# Antibody side chains at a charged site on citrate lyase acyl carrier protein

This site on citrate lyase acyl carrier protein from Clostridia poses a problem of mixed charge. A helix rich in lysine and arginine lies beside a strand bearing two glutamates, so an antibody Fv must accommodate both signs while offsetting the cost of stripping water from them. None of these binders has been made or assayed, and all structures and outcomes are computed.

Target sequence: MISSKAGTEEKNDCIIEMEPLNKGEGIKIEIESPIRKQFGRHIRNTVMEVLKERGIEDVKVRVIDKKALEFTIRARMETAIERSGGEKSETSANTFVCAGK

Starting Fv: VH: DVQLQESGPSLVKPSQTLSLTCSVTGDSIDSDDWSWIRKFPGNRLEYMGYVYDEDDIYYNPSLKSRISITRDTSKNQYYLDLNSVTTEDTATYYCANDLEYYWGQGTLVTVSA VL: DIVLTQSPATLSVTPGNSVSLSCRASQSIDNDLHWYQQKSHESPRLLIKFASSLFSGIPSRFSGSGSGTDFTLSINSVETEDFGMYFCQQAYDLPYTFGGGTKLEIK

Predicted starting complex, target first:
């Protein structure tokens, strides 16, 4: 899996940034949100649910939130995971890029 | 670049209201949480509260009803009011942005007769 | 309130040596811990966010580790500009709280 990004900085959207980690490093979640104080744990749980559902174990996920609804967070997570399934950036774009239209 | 600057009196008498202003440049205050934090003599830090908007404000219970945090988006400023101060409120007061990533330089407020 | 206990209170080191600073939380705070440096007459400077993520512009000799209740800030090959106060802060529950600090001083 390779680093990926999904979403925007627009109101009620979020950006999901994913970075692969070395095997055994586990899942690290960073949440930057104006509503983190009230809903940070809920956002974290949503991210964890999507990662577990997709079987991803060693990743850093950064959530840059502009008050996105849970469905939006899930959608951006799914897109970022989909974009991360390509080859590492150095060798070939054919497994990575052309599906993204 | 985001910059925060505290302003207000450096000396306040007991029983009065301590009032401070945080002026923010380089970013708009209407999209983030904006916090007040104070540092007592002896290096103890206390999170005082934040304002996001008129419906999303937090005050540390240790300050109870003495604290008010407000904002003026047209001036890109937010404010601290601390009522009924005592000498125990002597501290350096900092404003800070969301997640405490950027802090102002701090302003020392002394409460003394 | 979540109590953060930093140790040691003071750490004396010769420049060039490496040090580790401890922060312990009274309950699990996941990775919601930040490390700050504060030198005399300056505002706090964020070093490490979320226990282990180096903040932009911070030298790579700083690193953080831990999760749950036990956290460590490491400084490899301490430089003279590194002397000052170091605080941990939890951002797990309100009110956010700070550790009592570790003073890093020249030996």
């Amino acid at each position: 899996m390779i680093s990926s990004k999904a979403g925007t900085e627009e109101k009620n959207d979020c950006i999901i940034e994913m970075e692969p980690l070395n095997k055994g490093e586990g899942i690290k979640i960073e949440i930057e949100s104006p509503i983190r104080k009230q809903f940070g744990r809920h956002i974290r749980n949503t991210v964890m649910e999507v990662l577990k559902e997709r079987g991803i174990e060693d990743v850093k996920v950064r959530v840059i939130d502009k008050k996105a609804l849970e469905f939006t967070i899930r959608a951006r997570m799914e897109t970022a995971i989909e974009r991360s399934g390509g080859e590492k950036s150095e060798t070939s774009a054919n497994t990575f890029v052309c599906a993204g239209k | 670049d985001v910059q925060l600057q505290e302003s207000g009196p450096s000396l306040v008498k007991p029983s009065q209201t301590l009032s401070l202003t945080c002026s923010v440049t380089g970013d708009s205050i209407d999209s983030d949480d904006w916090s007040w934090i104070r540092k007592f003599p002896g290096n103890r830090l206390e999170y005082m509260g934040y304002v996001y908007d008129e419906d999303d404000i937090y005050y540390n219970p240790s300050l109870k009803s003495r604290i008010s945090i407000t904002r003026d988006t047209s001036k890109n400023q937010y404010y601290l009011d601390l009522n009924s101060v005592t000498t125990e409120d002597t501290a350096t007061y900092y404003c800070a942005n969301d997640l405490e990533y950027y802090w102002g330089q701090g302003t020392l407020v002394t409460v003394s007769a | 309130d979540i109590v953060l206990t930093q140790s040691p209170a003071t750490l004396s080191v010769t420049p060039g040596n490496s040090v580790s600073l401890s922060c312990r939380a009274s309950q699990s705070i996941d990775n919601d811990l930040h490390w700050y440096q504060q030198k005399s007459h300056e505002s706090p400077r964020l070093l490490i966010k979320f226990a282990s993520s180096l903040f932009s512009g911070i030298p790579s000799r700083f690193s953080g580790s831990g999760s749950g209740t036990d956290f460590t800030l490491s400084i490899n090959s301490v430089e003279t500009e590194d002397f000052g106060m170091y605080f941990c802060q939890q951002a797990y529950d309100l009110p956010y709280t700070f550790g009592g600090g570790t003073k890093l001083e020249i030996k």

Numbering runs sequentially along each chain and follows no antibody scheme. Each variant is built from the current lead, initially the starting Fv, and compared with it.

## 1. Light-chain K49Q

Light-chain Lys49, in the framework, forms a salt bridge with target Glu32 and lies near the like-charged target Arg62. With K49Q, predicted binding is far weaker, and the swap is dropped. No reliable pose emerges. Losing the bridge probably costs more than relieving the repulsion gains.

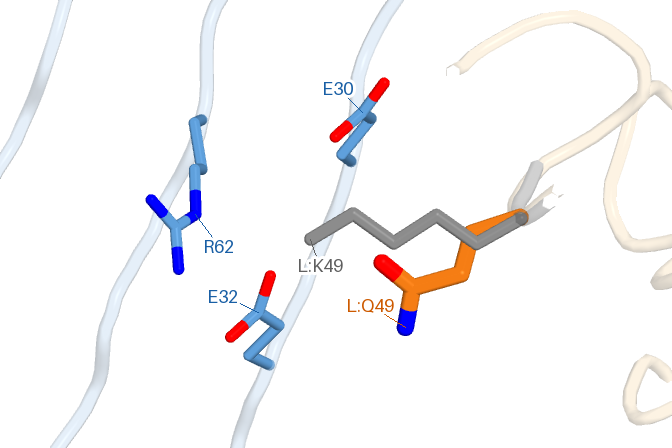
Light-chain K49Q is overlaid on the earlier pose, with the old side chain gray, the new one orange, and target Glu30, Glu32 and Arg62 blue. Here and below, any dashes link polar atoms that lie close in one sampled model; the text counts only contacts that most of the models share.

## 2. Heavy-chain D33Y and light-chain D32Q

Heavy-chain Asp33 in CDR-H1 pairs with target Lys37, while light-chain Asp32 in CDR-L1 grazes target Arg36. Swapping them for tyrosine and glutamine, respectively, is far inferior by the score, and neither is kept. The complex cannot be modelled with confidence. Added bulk or lost charge could be responsible, at either position.

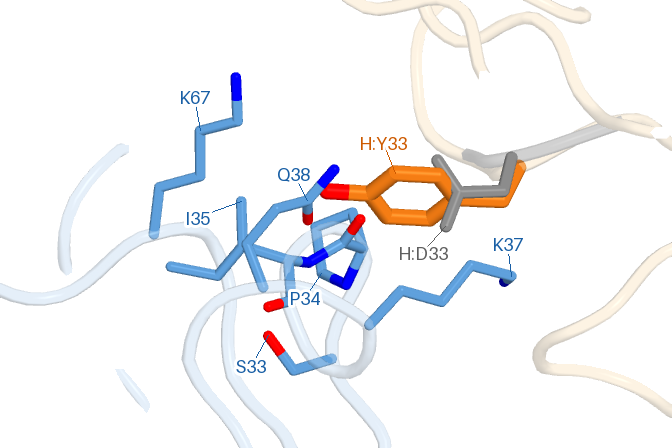
Heavy-chain D33Y is laid onto the earlier pose near target Pro34, Lys37 and Gln38.

## 3. Heavy-chain L99Q and light-chain Y96W

Heavy-chain Leu99 in CDR-H3 rests against target Glu32, and light-chain Tyr96 in CDR-L3 against target Lys37. Together, L99Q and Y96W make predicted binding much weaker, so the current lead stands. The pose is uncertain. The larger indole may crowd the lysine, although neither swap is tested alone.

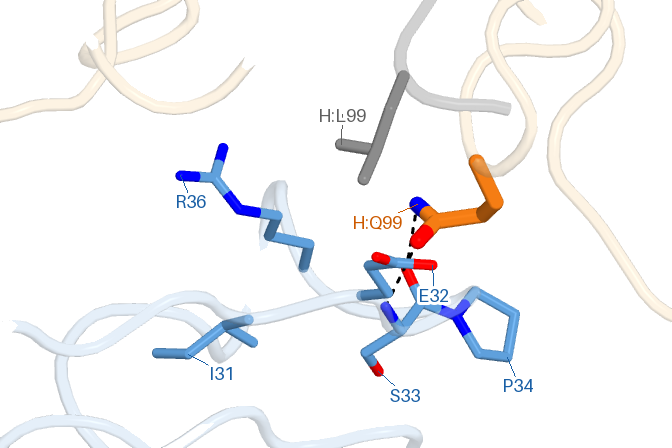
Heavy-chain L99Q appears with target Glu32, Pro34 and Arg36.

## 4. Light-chain F50M

Light-chain Phe50 in CDR-L2 lies over target strand residues Glu30 and Ile31. The methionine variant is far inferior by the score and is discarded. It yields no dependable geometry, but a flat, rigid ring plausibly covers the strand better than a flexible chain.

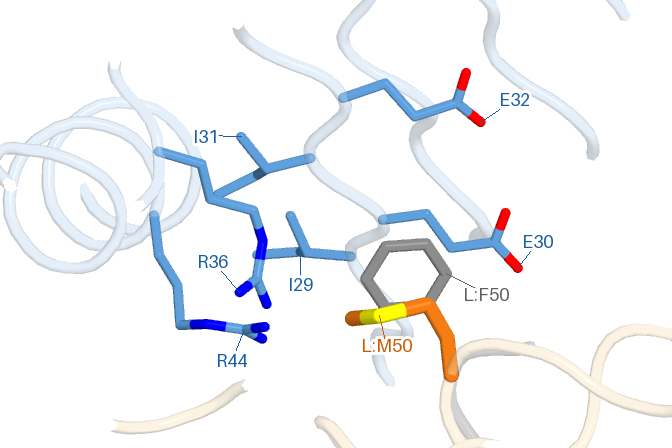
Light-chain F50M is superimposed on the earlier pose beside target Glu30, Ile31 and Glu32.

## 5. Light-chain A91G

The backbone of light-chain Ala91 in CDR-L3 hydrogen-bonds to target Arg36. A91G leaves predicted binding about the same, and alanine stays. Glycine hardly contacts the arginine, while target Lys37 gains packing from heavy-chain Tyr47 and a salt bridge from heavy-chain Glu100. These gains may offset the lost bond.

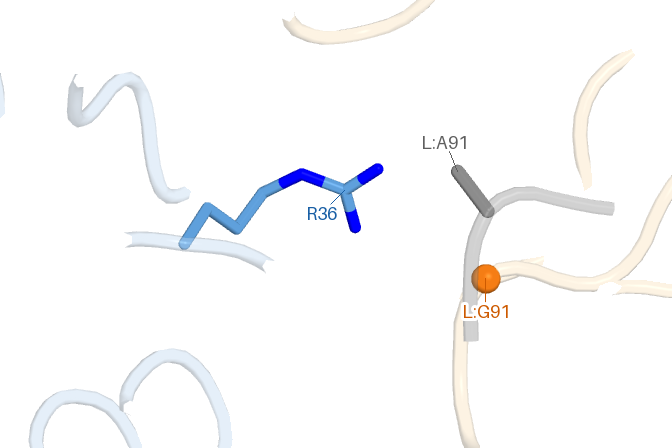
Light-chain A91G is shown beside target Arg36.

## 6. Heavy-chain Y50W

Heavy-chain Tyr50 in CDR-H2 leans on target Lys37 and hydrogen-bonds to target Gln38. Predicted binding is weaker with tryptophan, which is not retained. The indole touches both residues but makes no hydrogen bond, suggesting that extra surface is a poor substitute for tyrosine's fit and hydroxyl.

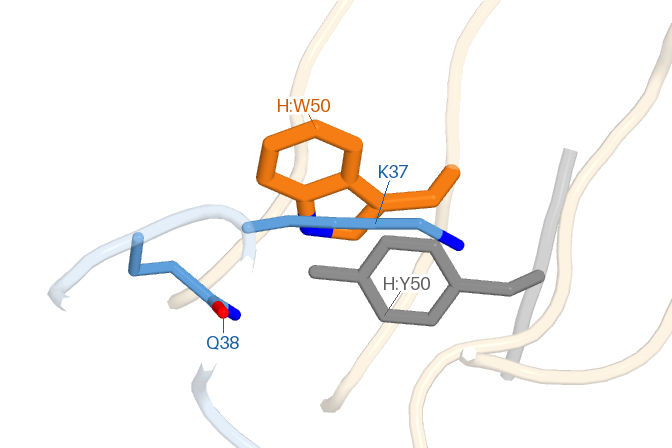
Heavy-chain Y50W is drawn with target Lys37 and Gln38.

## 7. Light-chain Y92L

Light-chain Tyr92 in CDR-L3 sits against target Arg41. Y92L is roughly level by the score, leaving the current lead in place. Leucine only brushes the arginine, and heavy-chain Tyr50 gains packing against target Gln38. The lost ring contact seems either modest in value or readily compensated.

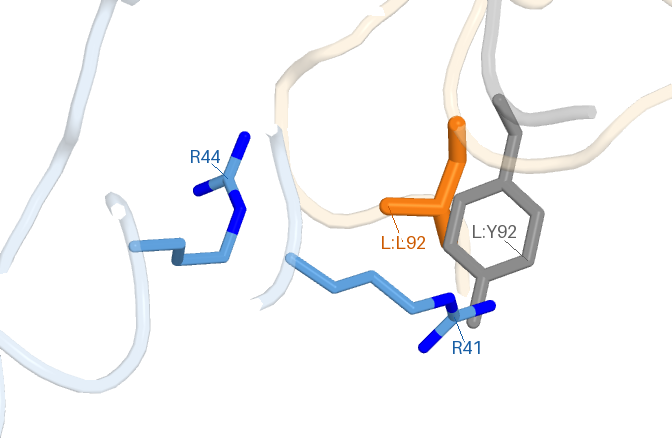
Light-chain Y92L appears near target Arg41 and Arg44.

## 8. Light-chain L94N

Light-chain Leu94 in CDR-L3 flanks target Lys37. Predicted binding is essentially unchanged by L94N, and leucine remains. Asparagine hydrogen-bonds to that lysine's backbone and heavy-chain Tyr47 gains contact with the same residue, but heavy-chain Tyr52 loses its hydrogen bond to target Lys67. The trade appears even.

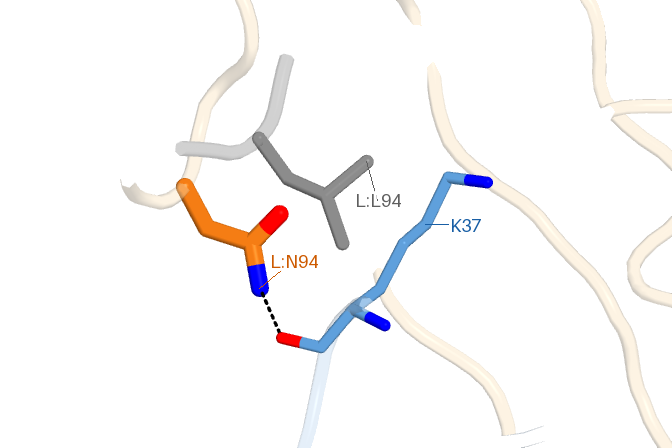
Light-chain L94N is shown with target Lys37.

## 9. Heavy-chain S31D and L99E

Heavy-chain Ser31 in CDR-H1 scarcely reaches target Pro34, and heavy-chain Leu99 contacts target Glu32. With S31D and L99E, predicted binding is stronger, and this variant becomes the current lead.

Heavy-chain Asp31 forms a salt bridge with target Lys67. Heavy-chain Glu99 lies along target Arg36 and bridges to both it and target Lys37, while light-chain Phe50 loses contact with target Ile31. Better charge pairing probably explains the gain, though the share due to each swap is unknown.

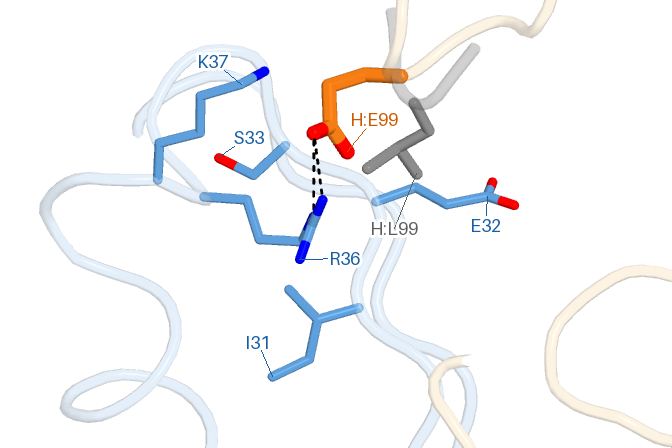
Heavy-chain L99E is drawn with target Glu32, Arg36 and Lys37.

## 10. Heavy-chain D33Q

In the current lead, heavy-chain Asp33 both presses against target Lys37 and pairs with its charge. D33Q is far inferior by the score and is set aside. No trustworthy pose results. Glutamine is longer as well as neutral, and it may not fit the space beside the lysine.

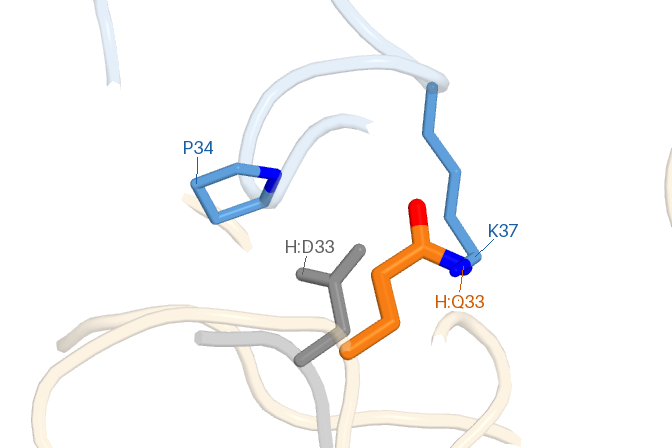
Heavy-chain D33Q is overlaid on the earlier pose next to target Pro34 and Lys37.

## 11. Heavy-chain D33S

The same heavy-chain Asp33, still paired with target Lys37, is swapped for serine. Predicted binding is far stronger, and D33S joins the current lead.

Serine makes only glancing contact with target Pro34, Lys37 and Gln38, so direct contacts do not explain the gain. Heavy-chain Asp98 and Glu99 already pair with the lysine. A small neutral residue may therefore relieve crowding among the acids and avoid the cost of burying a third carboxylate.

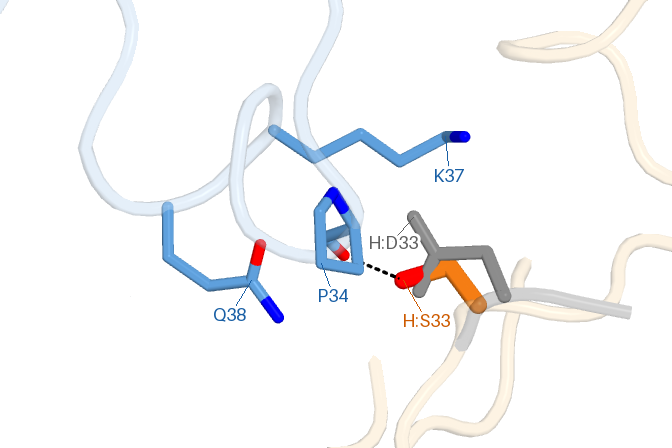
Heavy-chain D33S appears among target Pro34, Lys37 and Gln38.

## 12. Heavy-chain D56N and E99L

Heavy-chain Asp56 in CDR-H2 touches and hydrogen-bonds to target Gln38, and heavy-chain Glu99 bridges target Arg36 and Lys37. Combining D56N with the reversion E99L gives much weaker predicted binding, and both are dropped.

Asparagine keeps little contact with the glutamine. Leucine rests on target Glu32 and Arg36 without either bridge, and light-chain Tyr96 loses a hydrogen bond to that arginine. New links from heavy-chain Glu100 to target Lys37 and from heavy-chain Tyr101 to target Glu32 apparently cannot compensate. Either swap could dominate the loss.

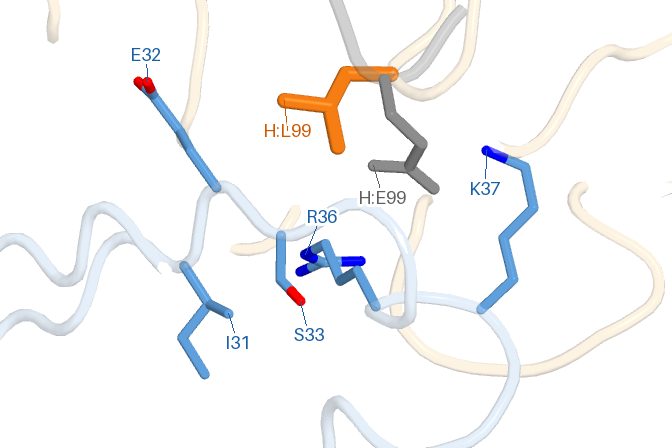
Heavy-chain E99L is shown with target Glu32, Arg36 and Lys37.

## 13. Heavy-chain Y50M

Heavy-chain Tyr50 lies against target Lys37. By the score, Y50M is far inferior, so tyrosine stays. Methionine preserves that contact and heavy-chain Glu100 gains a bridge to the lysine, but heavy-chain Asp31 and Tyr52 lose their polar bonds to target Lys67, as does heavy-chain Asp56 to target Gln38. The tyrosine may hold these neighbours in register.

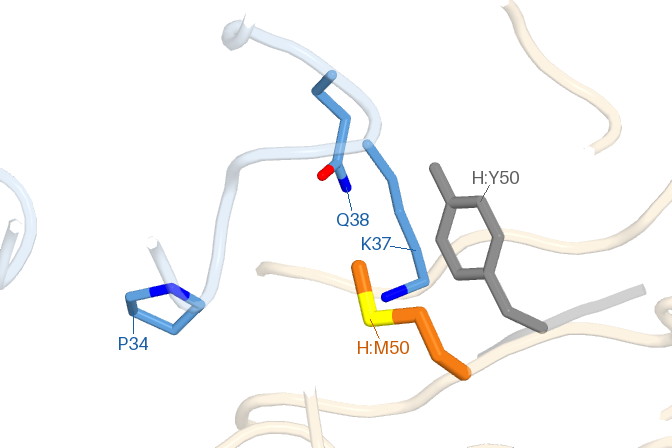
Heavy-chain Y50M is drawn beside target Pro34, Lys37 and Gln38.

## 14. Light-chain K49W

Light-chain Lys49 still pairs with target Glu32 near target Arg62. Tryptophan makes predicted binding far weaker and is rejected. It covers the glutamate without balancing its charge. Despite some added packing elsewhere, the bridges from heavy-chain Asp31 to target Lys67 and from heavy-chain Glu99 to target Lys37 disappear. Together with K49Q, this suggests that the positive charge matters.

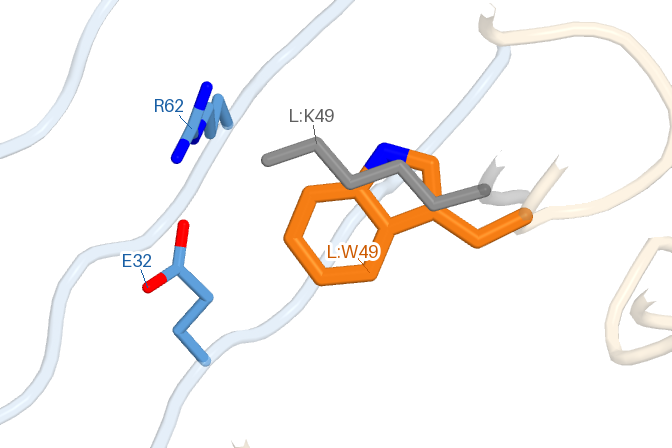
Light-chain K49W appears with target Glu32 and Arg62.

## 15. Heavy-chain S33G and light-chain N31S

Heavy-chain Ser33 skims target Pro34, Lys37 and Gln38, while light-chain Asn31 in CDR-L1 hydrogen-bonds to the backbone of target Ile29. The variant carrying S33G and N31S is much inferior by the score and goes no further. Its placement is unresolved. Glycine may loosen CDR-H1, or the shorter light-chain residue may fail to reach the strand.

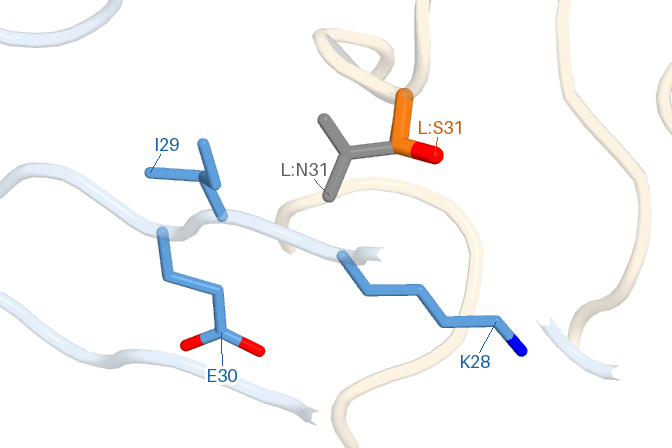
Light-chain N31S is shown near target Lys28, Ile29 and Glu30.

## 16. Light-chain F50H

Light-chain Phe50 now covers target Glu30 and Glu32. Predicted binding is far weaker with F50H, and the current lead is kept. Histidine contacts only the first glutamate, and light-chain Tyr92 loses its backbone hydrogen bond to target Arg41. As with methionine, the likely shortfall is poorer coverage of the strand.

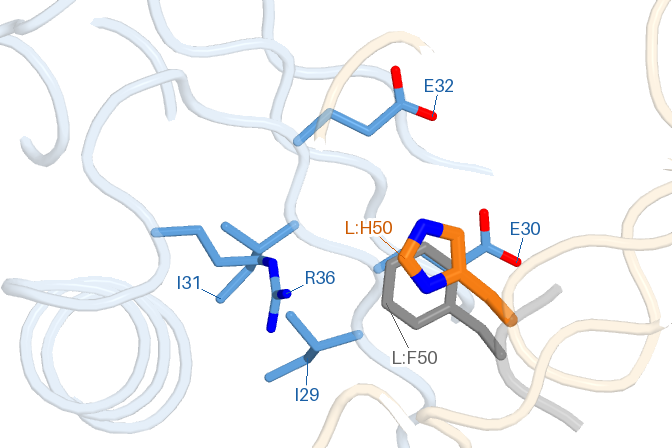
Light-chain F50H is drawn with target Glu30, Ile31 and Glu32.

## The final design and what the predictions favor

The best design overall is variant 11, carrying heavy-chain S31D, D33S and L99E. Its predicted binding is far stronger than that of the starting Fv, and its interface is modelled with confidence.

Final Fv: VH: DVQLQESGPSLVKPSQTLSLTCSVTGDSIDDDSWSWIRKFPGNRLEYMGYVYDEDDIYYNPSLKSRISITRDTSKNQYYLDLNSVTTEDTATYYCANDEEYYWGQGTLVTVSA VL: DIVLTQSPATLSVTPGNSVSLSCRASQSIDNDLHWYQQKSHESPRLLIKFASSLFSGIPSRFSGSGSGTDFTLSINSVETEDFGMYFCQQAYDLPYTFGGGTKLEIK

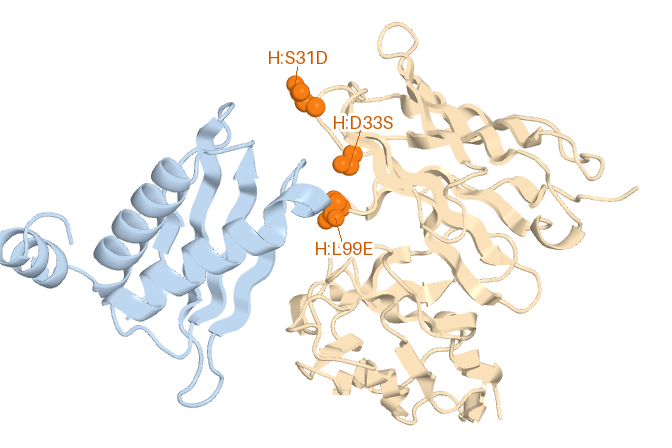
The final complex shows the target in pale blue and the binder in pale orange, with side chains changed from the start as orange spheres.

The predictions favor acids placed against the target's basic residues: heavy-chain Asp98 and Glu99 at target Lys37, the latter also reaching target Arg36, and heavy-chain Asp31 at target Lys67. More acid is not always better, since with these present, heavy-chain position 33 does best with a small, neutral serine. Tyrosine is preferred at heavy-chain position 50.

Along the target's acidic strand, the predictions favor a positive lysine at light-chain position 49 and a phenyl ring at light-chain position 50. Light-chain Asn31 and Tyr96 and heavy-chain Asp56 supply hydrogen bonds that seem worth keeping, although the evidence comes only from paired swaps. Light-chain positions 91, 92 and 94 each tolerate the one swap tried.

The changes to avoid are long or bulky side chains at heavy-chain position 33, loss of the charge facing target Glu32, and replacement of either chain's position 50 ring with a flexible chain or a ring of different size.